The target is the Retrovirus-related Pol polyprotein from transposon TNT 1-94-like beta-barrel domain-containing protein of Dendrobium catenatum.

Target sequence: MNDWILDSGASSHLTSDPTNLQQSAPYTGYDSISIANGSNMSIQNSGQGLLPLPESQRKLYLKQIYHVPSLNHNLLSVSSLASDNNISISFTPNEFIIKSLQDNRVLLRGPKLNGLNHIKTPVRCNKAGLTPSGSTNS

Starting binder sequence: NFRSYLYENEDTNYVDVVNVLRVSKDSKDGEKKSKKLHEKFVKKRYPDAKDIKYEYDSVKDGDNIVYIASARIPKSEVPDLGDFEFEEIEV

Predicted structure:
Amino acid sequence: MNDWILDSGASSHLTSDPTNLQQSAPYTGYDSISIANGSNMSIQNSGQGLLPLPESQRKLYLKQIYHVPSLNHNLLSVSSLASDNNISISFTPNEFIIKSLQDNRVLLRGPKLNGLNHIKTPVRCNKAGLTPSGSTNS
Amino acid sequence: NFRSYLYENEDTNYVDVVNVLRVSKDSKDGEKKSKKLHEKFVKKRYPDAKDIKYEYDSVKDGDNIVYIASARIPKSEVPDLGDFEFEEIEV
């Protein structure tokens, strides 16, 4: 399983694992990631992805993910996740709850662990599959 | 703009086969196309699998709509996962 941390202060989704990007390209911008110890981290790739949830069949859309190899944890931007997926994310002292705004179903309920809101995700185990862009060139 | 993914959790008795189709928001019948391609893909790979649960979703992304189609298949109906591999293809 991958481990993601909900981060209300993050403006973008961040990952150290490039396999979390489904459409990846080299990052050509000038931004870097600043962390609390004053260090800046380099962004190597950017792309889109899906966030699989442990008990829900629904996959949340990650519109923009920055690949930052030096990160210790994968970070989810709360604001981006909520706005891009028509969901609400609620926090209490002991847990968080993700609900679909379309049908009010709970998609995920998780506890805080050491003051952090963790999402453990299924592992993506892909092999070569059907891709329409390749097949249309014949 | 059509991509296929497999998701597995060792603690569950199922796998999810997911197709992502990105089309222009002005394209007609994107939802029907996504469902058709997904069901064809799943039936080609697992023609004898039973108890498949399908879910369909879409999200807007700029001038595009991203259709996400998912088939949840019991692990007992999937004899070998080793032949399914992710492939990135540029559009």
């Amino acid at each position: 399983m991958n481990d993601w941390i909900l981060d209300s202060g993050a403006s973008s989704h961040l990952t150290s694992d490039p396999t979390n990007l489904q459409q990846s390209a080299p990052y050509t911008g000038y931004d870097s990631i600043s962390i609390a110890n004053g260090s800046n981290m380099s962004i190597q790739n950017s792309g889109q992805g899906l966030l699989p949830l442990p008990e829900s069949q629904r996959k949340l859309y990650l519109k923009q993910i920055y690949h930052v190899p030096s990160l210790n944890h994968n970070l989810l931007s709360v604001s981006s996740l909520a706005s891009d997926n028509n969901i609400s994310i609620s926090f209490t002292p002991n847990e968080f709850i993700i609900k679909s705004l379309q049908d009010n179903r709970v998609l995920l309920r998780g506890p805080k662990l050491n003051g952090l809101n963790h999402i453990k995700t299924p592992v993506r185990c892909n092999k070569a599959g059907l891709t329409p862009s390749g097949s249309t060139n014949s | 703009n059509f991509r296929s993914y497999l998701y597995e959790n060792e603690d569950t008795n199922y796998v999810d086969v997911v197709n992502v189709l990105r089309v222009s928001k002005d394209s007609k019948d994107g939802e029907k196309k996504s469902k058709k391609l997904h069901e064809k893909f799943v039936k080609k790979r697992y023609p004898d699998a039973k108890d498949i649960k399908y879910e369909y979703d879409s999200v807007k992304d700029g001038d595009n709509i991203v259709y996400i189609a998912s088939a949840r298949i019991p692990k007992s109906e999937v004899p070998d996962l080793g032949d399914f591999e992710f492939e990135e293809i540029e559009v």

All structures and outcomes here are computed predictions, and none has been confirmed by experiment.

## Trial 1

D61W/S70T/E90H sharply lowered predicted affinity relative to the starting design, and the variant had no reliable binding pose. Binder D61 had hydrogen-bonded to target Y61 and rested against Y61 and K63, while binder S70 had hydrogen-bonded to target Q57. Binder E90 had no stable contact. A bulky ring or an added methyl group may have crowded these polar sites, though neither was tested alone.

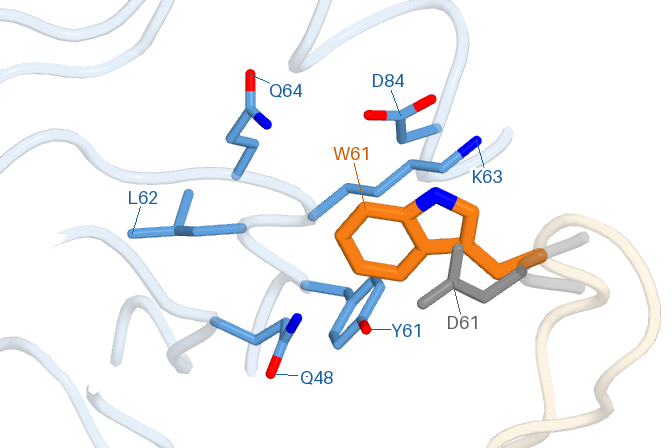
D61W overlaid on the earlier pose near target Y61 and K63, with the old side chain gray, the new one orange and target residues blue. Throughout, dashed lines are the polar contacts of just the one model drawn; some don't hold up in repeat predictions, and the text doesn't count them.

## Trial 2

D11E left predicted affinity about the same. This binder loop position made no lasting contact with either side chain, although the pose shifted and binder I68 came to lie against target K59. The starting design remained the current lead.

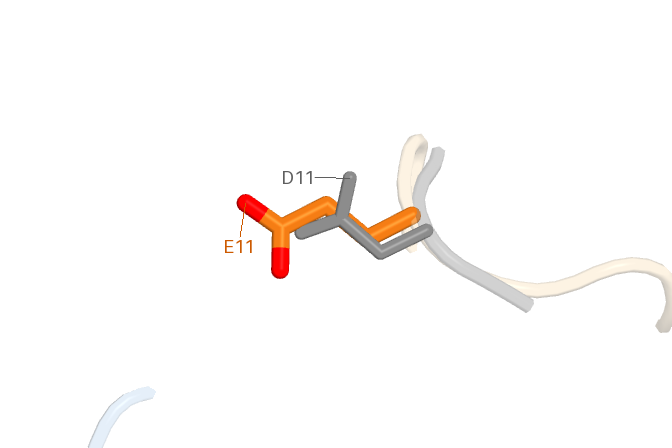
D11E, with no target residue close enough to be drawn.

## Trial 3

With I89A, predicted affinity fell steeply, and the model could not place the binder with confidence. Neither effect is explained by the contacts, since binder I89 had no persistent partner on the target. The isoleucine may have supported the binder's own structure, and it was retained.

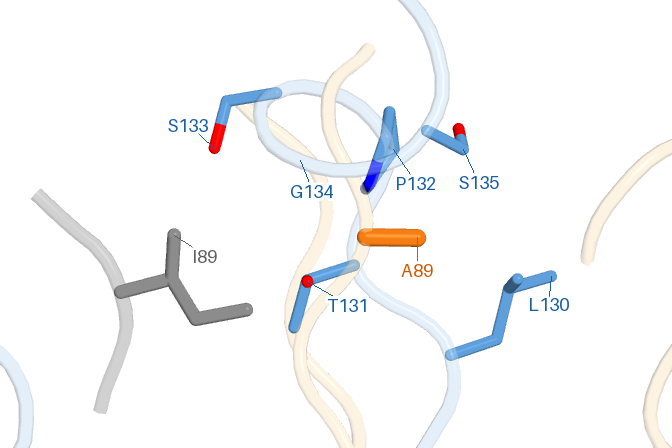
I89A overlaid on the earlier pose, near target residues L130 to S135.

## Trial 4

E8L/G62Q/A71Q underperformed the current lead in silico. Binder L8 preserved the backbone hydrogen bond to target V123 and added packing against C125, while binder Q62 and Q71 only grazed target K63 and Q57, respectively. The pose shifted, but no lost contact clearly accounted for the decline.

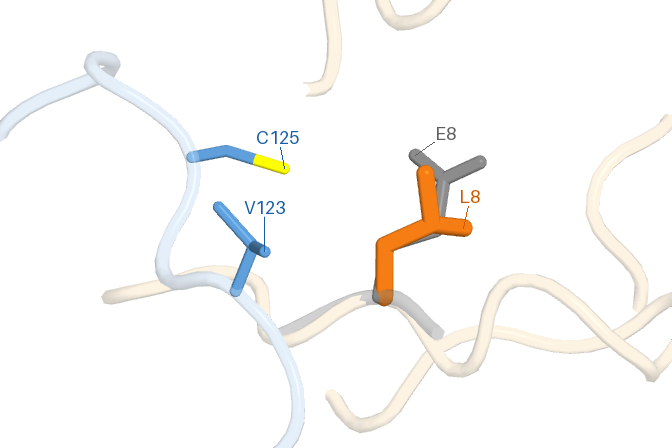
E8L beside target V123 and C125.

## Trial 5

Predicted affinity decreased with K53E/A71I/D83K. Binder residue 53 still bonded to target Q57 through its backbone, residue 71 still only brushed Q57, and residue 83 stayed out of contact. The pose moved, however, and binder S70 gave up its packing and a hydrogen bond with the Q57 side chain for a bond to the Q57 backbone. New contacts from binder R3 to target Q22 and binder I68 to target Y61 apparently did not compensate.

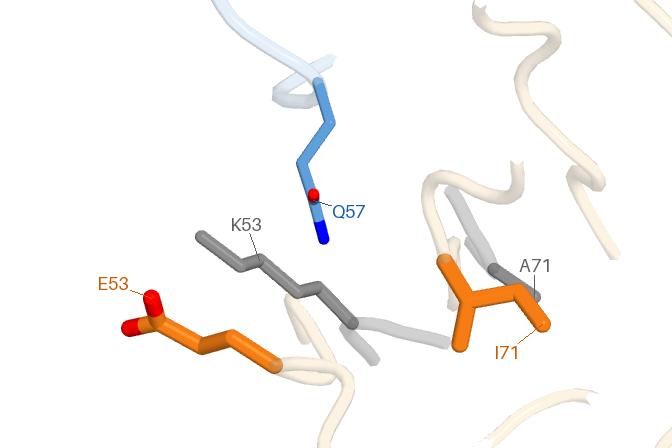
K53E and A71I with target Q57.

## Trial 6

Y7L/S70L/E87S gave a far lower predicted affinity and no dependable pose. Binder Y7, in the first strand, had packed against target P52, K59 and R124 and hydrogen-bonded to Q22. Leucine offers less flat surface for such packing, and at binder position 70 it removed the hydroxyl available to target Q57. Either loss could have mattered, whereas binder E87 had only skimmed the target.

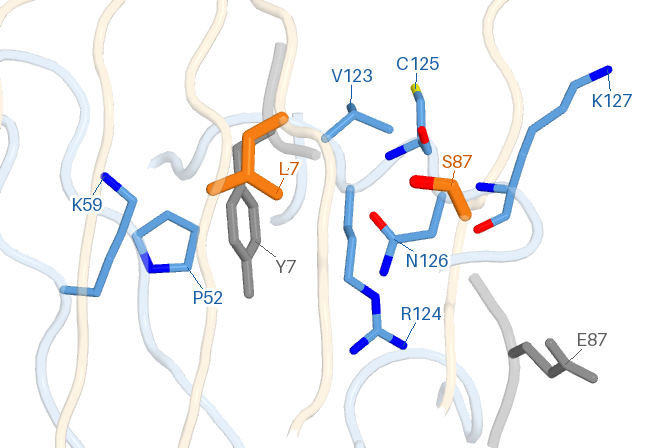
Y7L and E87S overlaid on the earlier pose, with target P52, K59 and V123 to K127.

## Trial 7

N1Q/V20M/F41W outperformed the starting design in silico and became the current lead. Binder V20, in the second strand, had scarcely reached target L50, but the longer methionine packed against it. Binder Q1 only brushed target Q23, and W41, in a binder helix, made no stable target contact. Better hydrophobic packing at position 20 was the likeliest explanation, although that change was not isolated.

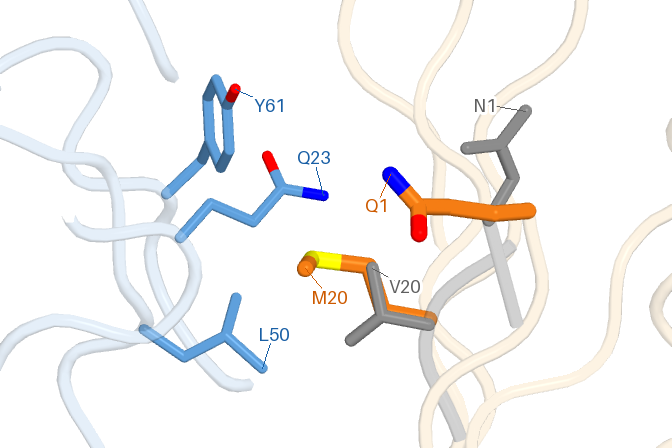
V20M and N1Q with target Q23, L50 and Y61.

## Trial 8

Predicted affinity fell a long way with Y7L/D16Q/F84L, and the pose became uncertain. Binder Y7 and D16 had both packed against target K59, with D16 also forming a salt bridge that neutral glutamine cannot make. Binder F84 had only lightly touched the target. Removing both the ring and the charge around one lysine may have been especially costly.

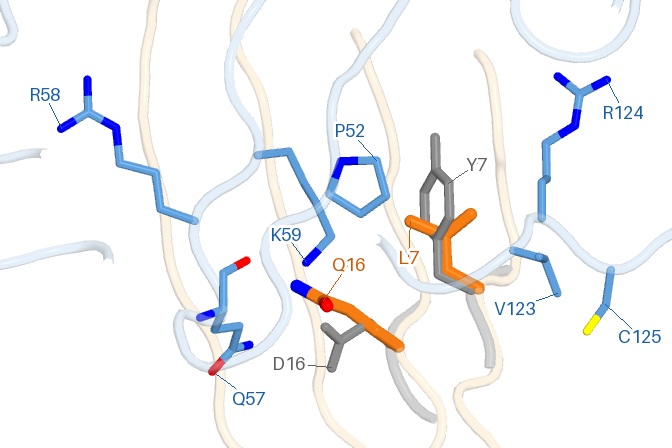
Y7L and D16Q overlaid on the earlier pose, with target P52, K59 and R124.

## Trial 9

R22K made no appreciable difference to predicted affinity and was not adopted. Binder R22 had hydrogen-bonded to target Q48 and Y61, and lysine kept only the bond to Q48. The bond to Y61 therefore appeared dispensable.

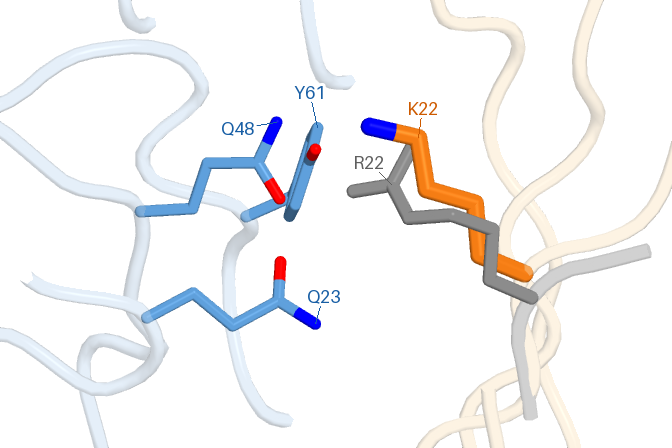
R22K with target Q23, Q48 and Y61.

## Trial 10

D11E, now made on the current lead from trial 7, again left predicted affinity essentially unchanged. Neither acidic side chain engaged the target steadily, so the extra methylene group seemed to have nothing to act on. The current lead stood.

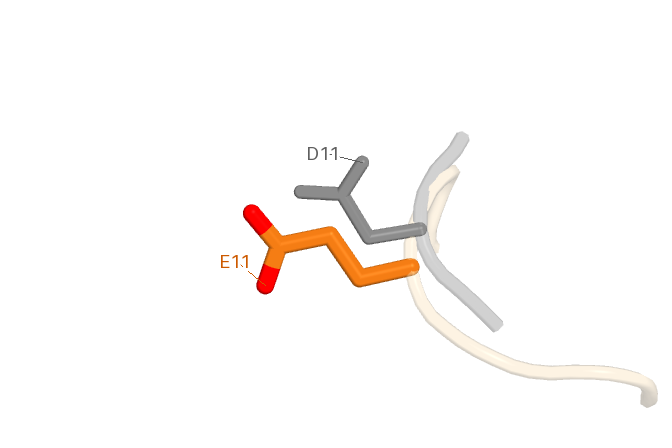
D11E in a view with no target residue near enough to show.

## Trial 11

E8Q/D57E/A71D lowered predicted affinity. Binder Q8 kept the backbone bond to target V123 and added packing on C125. Binder E57 kept the salt bridge to target R58 and also packed against it, while binder D71 remained at the fringe of target Q57. These contacts did not explain the loss. Every variant that replaced binder A71 had underperformed in silico, but always with other changes present.

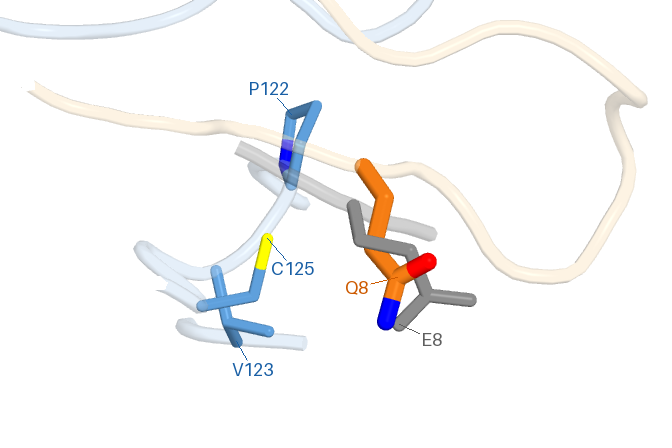
E8Q beside target P122, V123 and C125.

## Trial 12

Predicted affinity rose with the single change Y5E, which was carried into a new current lead. Binder Y5 had packed against target Q22, L50 and R124. Glutamate gave up the L50 contact but kept the other two, adding a hydrogen bond to Q22 and a salt bridge to R124. Binder R72 also gained a bond to the backbone of target E55. A carboxylate evidently suited the neighboring amide and positive charge better than an aromatic ring did.

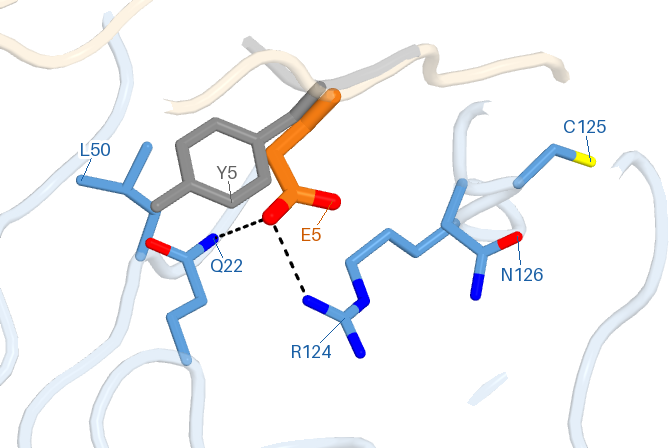
Y5E with target Q22, L50 and R124.

## Trial 13

E55W/R72W/E88D performed about as well in silico as the current lead and was set aside. Binder W55 packed against target Q57 and, newly, R58. Binder W72 packed against target S56 and Q57, losing the arginine's hydrogen bonds to the backbone of target E55 and S56 but also its like-charge approach to K59. Binder residue 88 stayed out of contact.

Elsewhere, the binder gained contacts with target P54 and P122, but lost packing on K59 and the salt bridge to R58. Gains and losses may simply have cancelled.

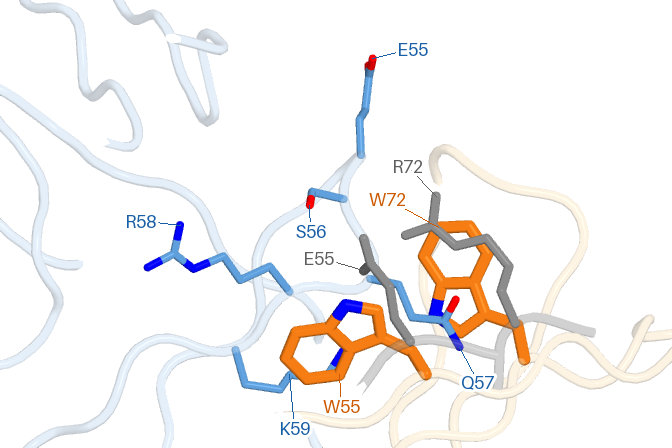
R72W and E55W with target residues E55 to K59.

## Trial 14

L6K/D16E/K53S underperformed by a wide margin in silico. Each changed residue kept its contacts: binder K6 with target C125, E16 with target K59, and S53 with target Q57, where it even added a hydrogen bond. Yet the pose shifted. Binder E8 lost its backbone bond to target V123, binder Y7 moved from target K59 toward P122, and binder R72 lost its bond to the target E55 backbone. Weakened pairing along the binder's first strand was a plausible cause, though it could not be traced to one change.

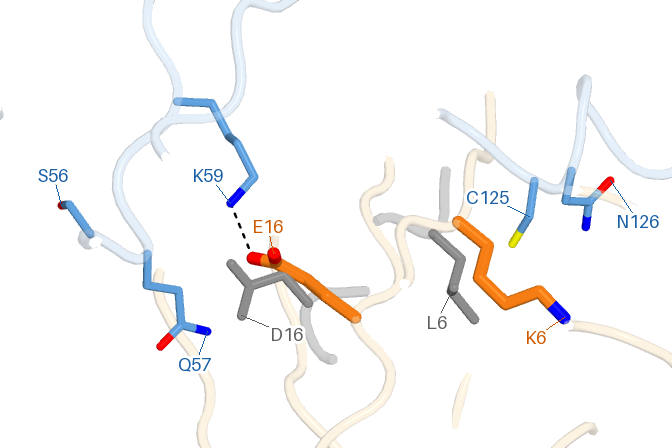
L6K and D16E with target K59, C125 and N126.

## Trial 15

Predicted affinity was far lower for N9S/D61R/S70Y, and no convincing pose emerged. Binder N9 had packed against target P122. Arginine at binder position 61 would bring positive charge toward target K63, and tyrosine at 70 would put a large ring where serine had bonded to target Q57. As in trials 1 and 6, enlarging residue 70 accompanied loss of the pose, without being proved responsible.

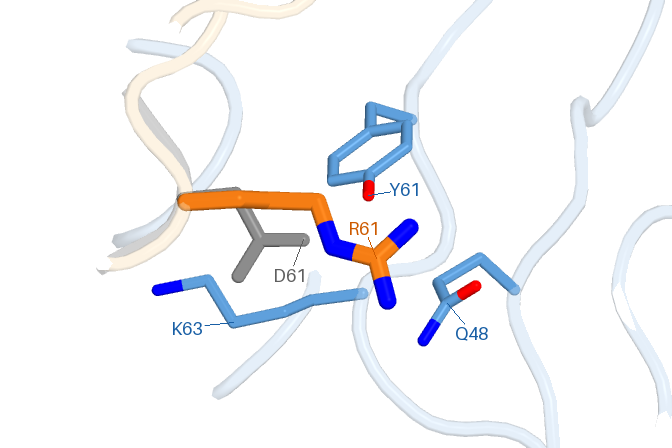
D61R overlaid on the earlier pose, with target Q48, Y61 and K63.

## Trial 16

F2L/D11E/M20W increased predicted affinity, and all three changes entered the current lead. Binder M20 had packed against target Q22 and L50, and tryptophan extended that coverage to Q48, G49 and Y61. Binder R3 traded a bond to the target Q22 backbone for one to Q23, and binder I68 gained packing on target K59. Binder L2 and E11 made no lasting contact, and D11E alone had twice been neutral. The broad indole ring was thus the probable source of the gain, though it was not tested separately.

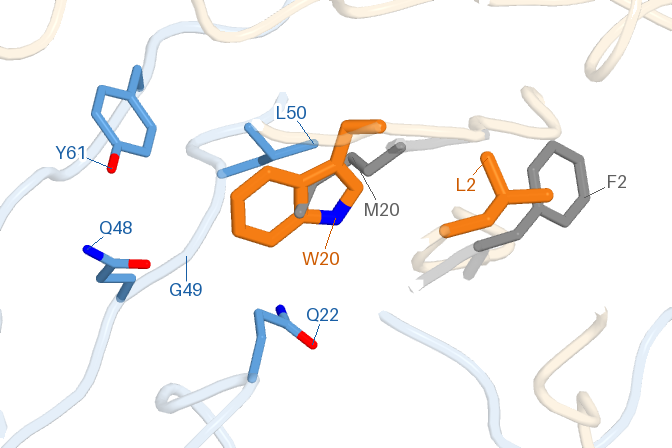
M20W and F2L with target Q22, Q48, G49, L50 and Y61.

## Trial 17

With E5L/Y46M/V78W, predicted affinity decreased sharply and the binder could no longer be placed reliably. Leucine could not reproduce the hydrogen bond from binder E5 to target Q22 or offer a charge to R124, consistent with the preference seen in trial 12. Binder Y46 and V78 lay in loops without stable target contacts, but replacing them might also have disturbed the fold.

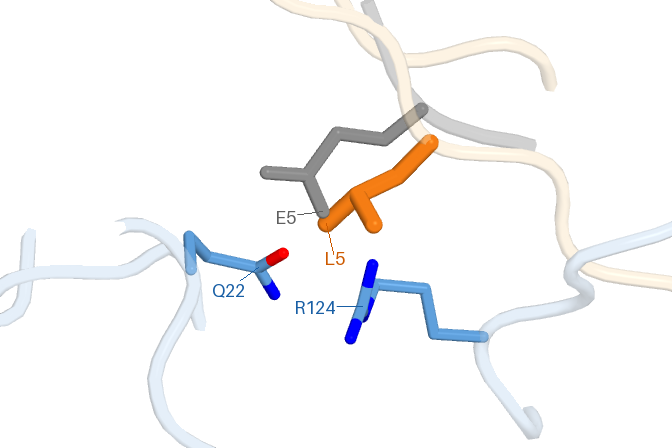
E5L overlaid on the earlier pose, with target Q22 and R124.

## Trial 18

R3I/Y7F/K36R had a higher predicted affinity than the current lead and replaced it. Binder I3 lost the arginine's hydrogen bond to target Q23 but packed against both Q22 and Q23. Binder F7 kept the tyrosine's packing on target P52, K59 and R124, and binder R36 had no steady partner. The source of the gain was unclear. Together with the two Y7L variants, however, the result suggested that position 7 benefited from its ring and could spare its hydroxyl.

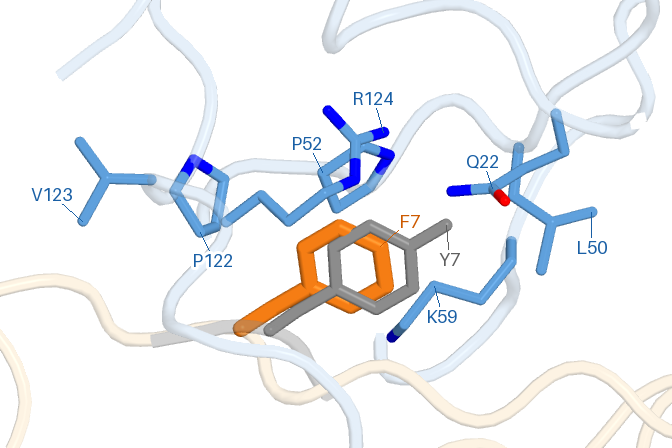
Y7F with target P52, K59 and R124.

## Trial 19

S4N/K53E/D61E caused a large fall in predicted affinity and was discarded. Binder E61 still hydrogen-bonded to target Y61 and packed against Y61 and K63, but lost the salt bridge that D61 had made with K63. Binder N4 made no stable contact, E53 kept its backbone bond to target Q57, and binder R22 gained a bond to target Q23. The longer acid may have been poorly placed for the lysine, although K53E had also accompanied a decline in trial 5.

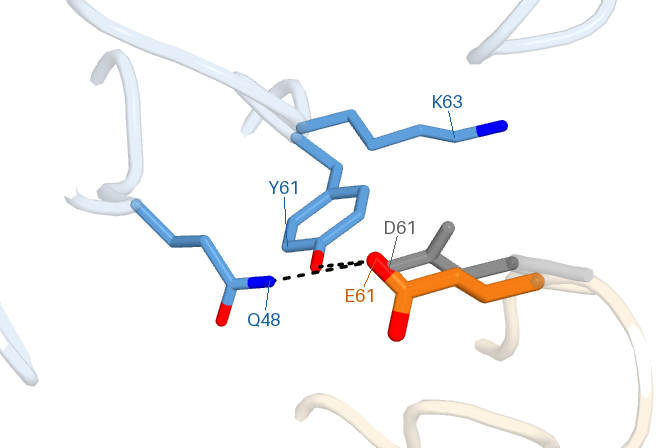
D61E with target Q48, Y61 and K63.

## The final design

The best design was the current lead from trial 18, which far outperformed the starting design in silico and had a confidently predicted interface. It carried N1Q/F2L/R3I/Y5E/Y7F/D11E/V20W/K36R/F41W.

Final binder sequence: QLISELFENEETNYVDVVNWLRVSKDSKDGEKKSKRLHEKWVKKRYPDAKDIKYEYDSVKDGDNIVYIASARIPKSEVPDLGDFEFEEIEV

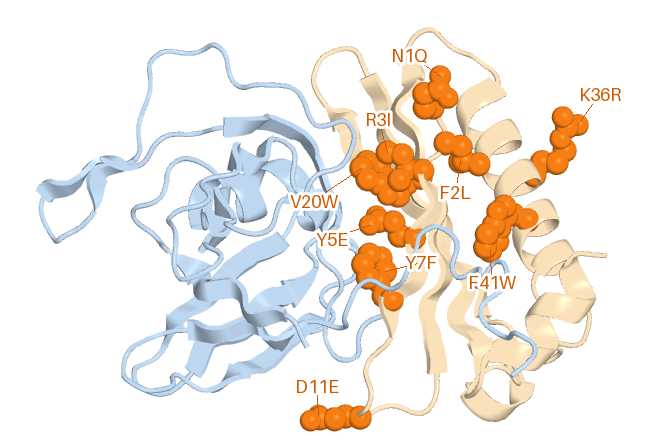
The final complex, with the target pale blue, the binder pale orange and side chains that differ from the start as orange spheres.

The predictions favored a binder that presented its strands to the target, with the backbone of residues 6 and 8 paired to target C125 and V123. Along that first strand, they favored glutamate at 5 for target Q22 and R124, the only improvement traced to a single change. An aromatic ring at binder position 7 lay against target P52, K59 and R124, and isoleucine at 3 fitted against target Q22 and Q23.

At binder position 20, the favored designs carried progressively larger hydrophobic side chains, ending with a tryptophan that spanned target L50, Y61 and their neighbors. Binder V18, V59, V66 and I68 supplied further nonpolar packing around target L50, K59 and Y61. Aspartates at binder positions 16, 57 and 61 matched target K59, R58 and K63, respectively, and the small polar binder S70 bonded to target Q57.

The predictions argued against shortening binder I89, even though it had no steady target contact. More tentatively, because these changes were made only in combination, they disfavored leucine at binder position 5 or 7, larger residues at 70 or 71, and replacement of binder D16, K53 or D61.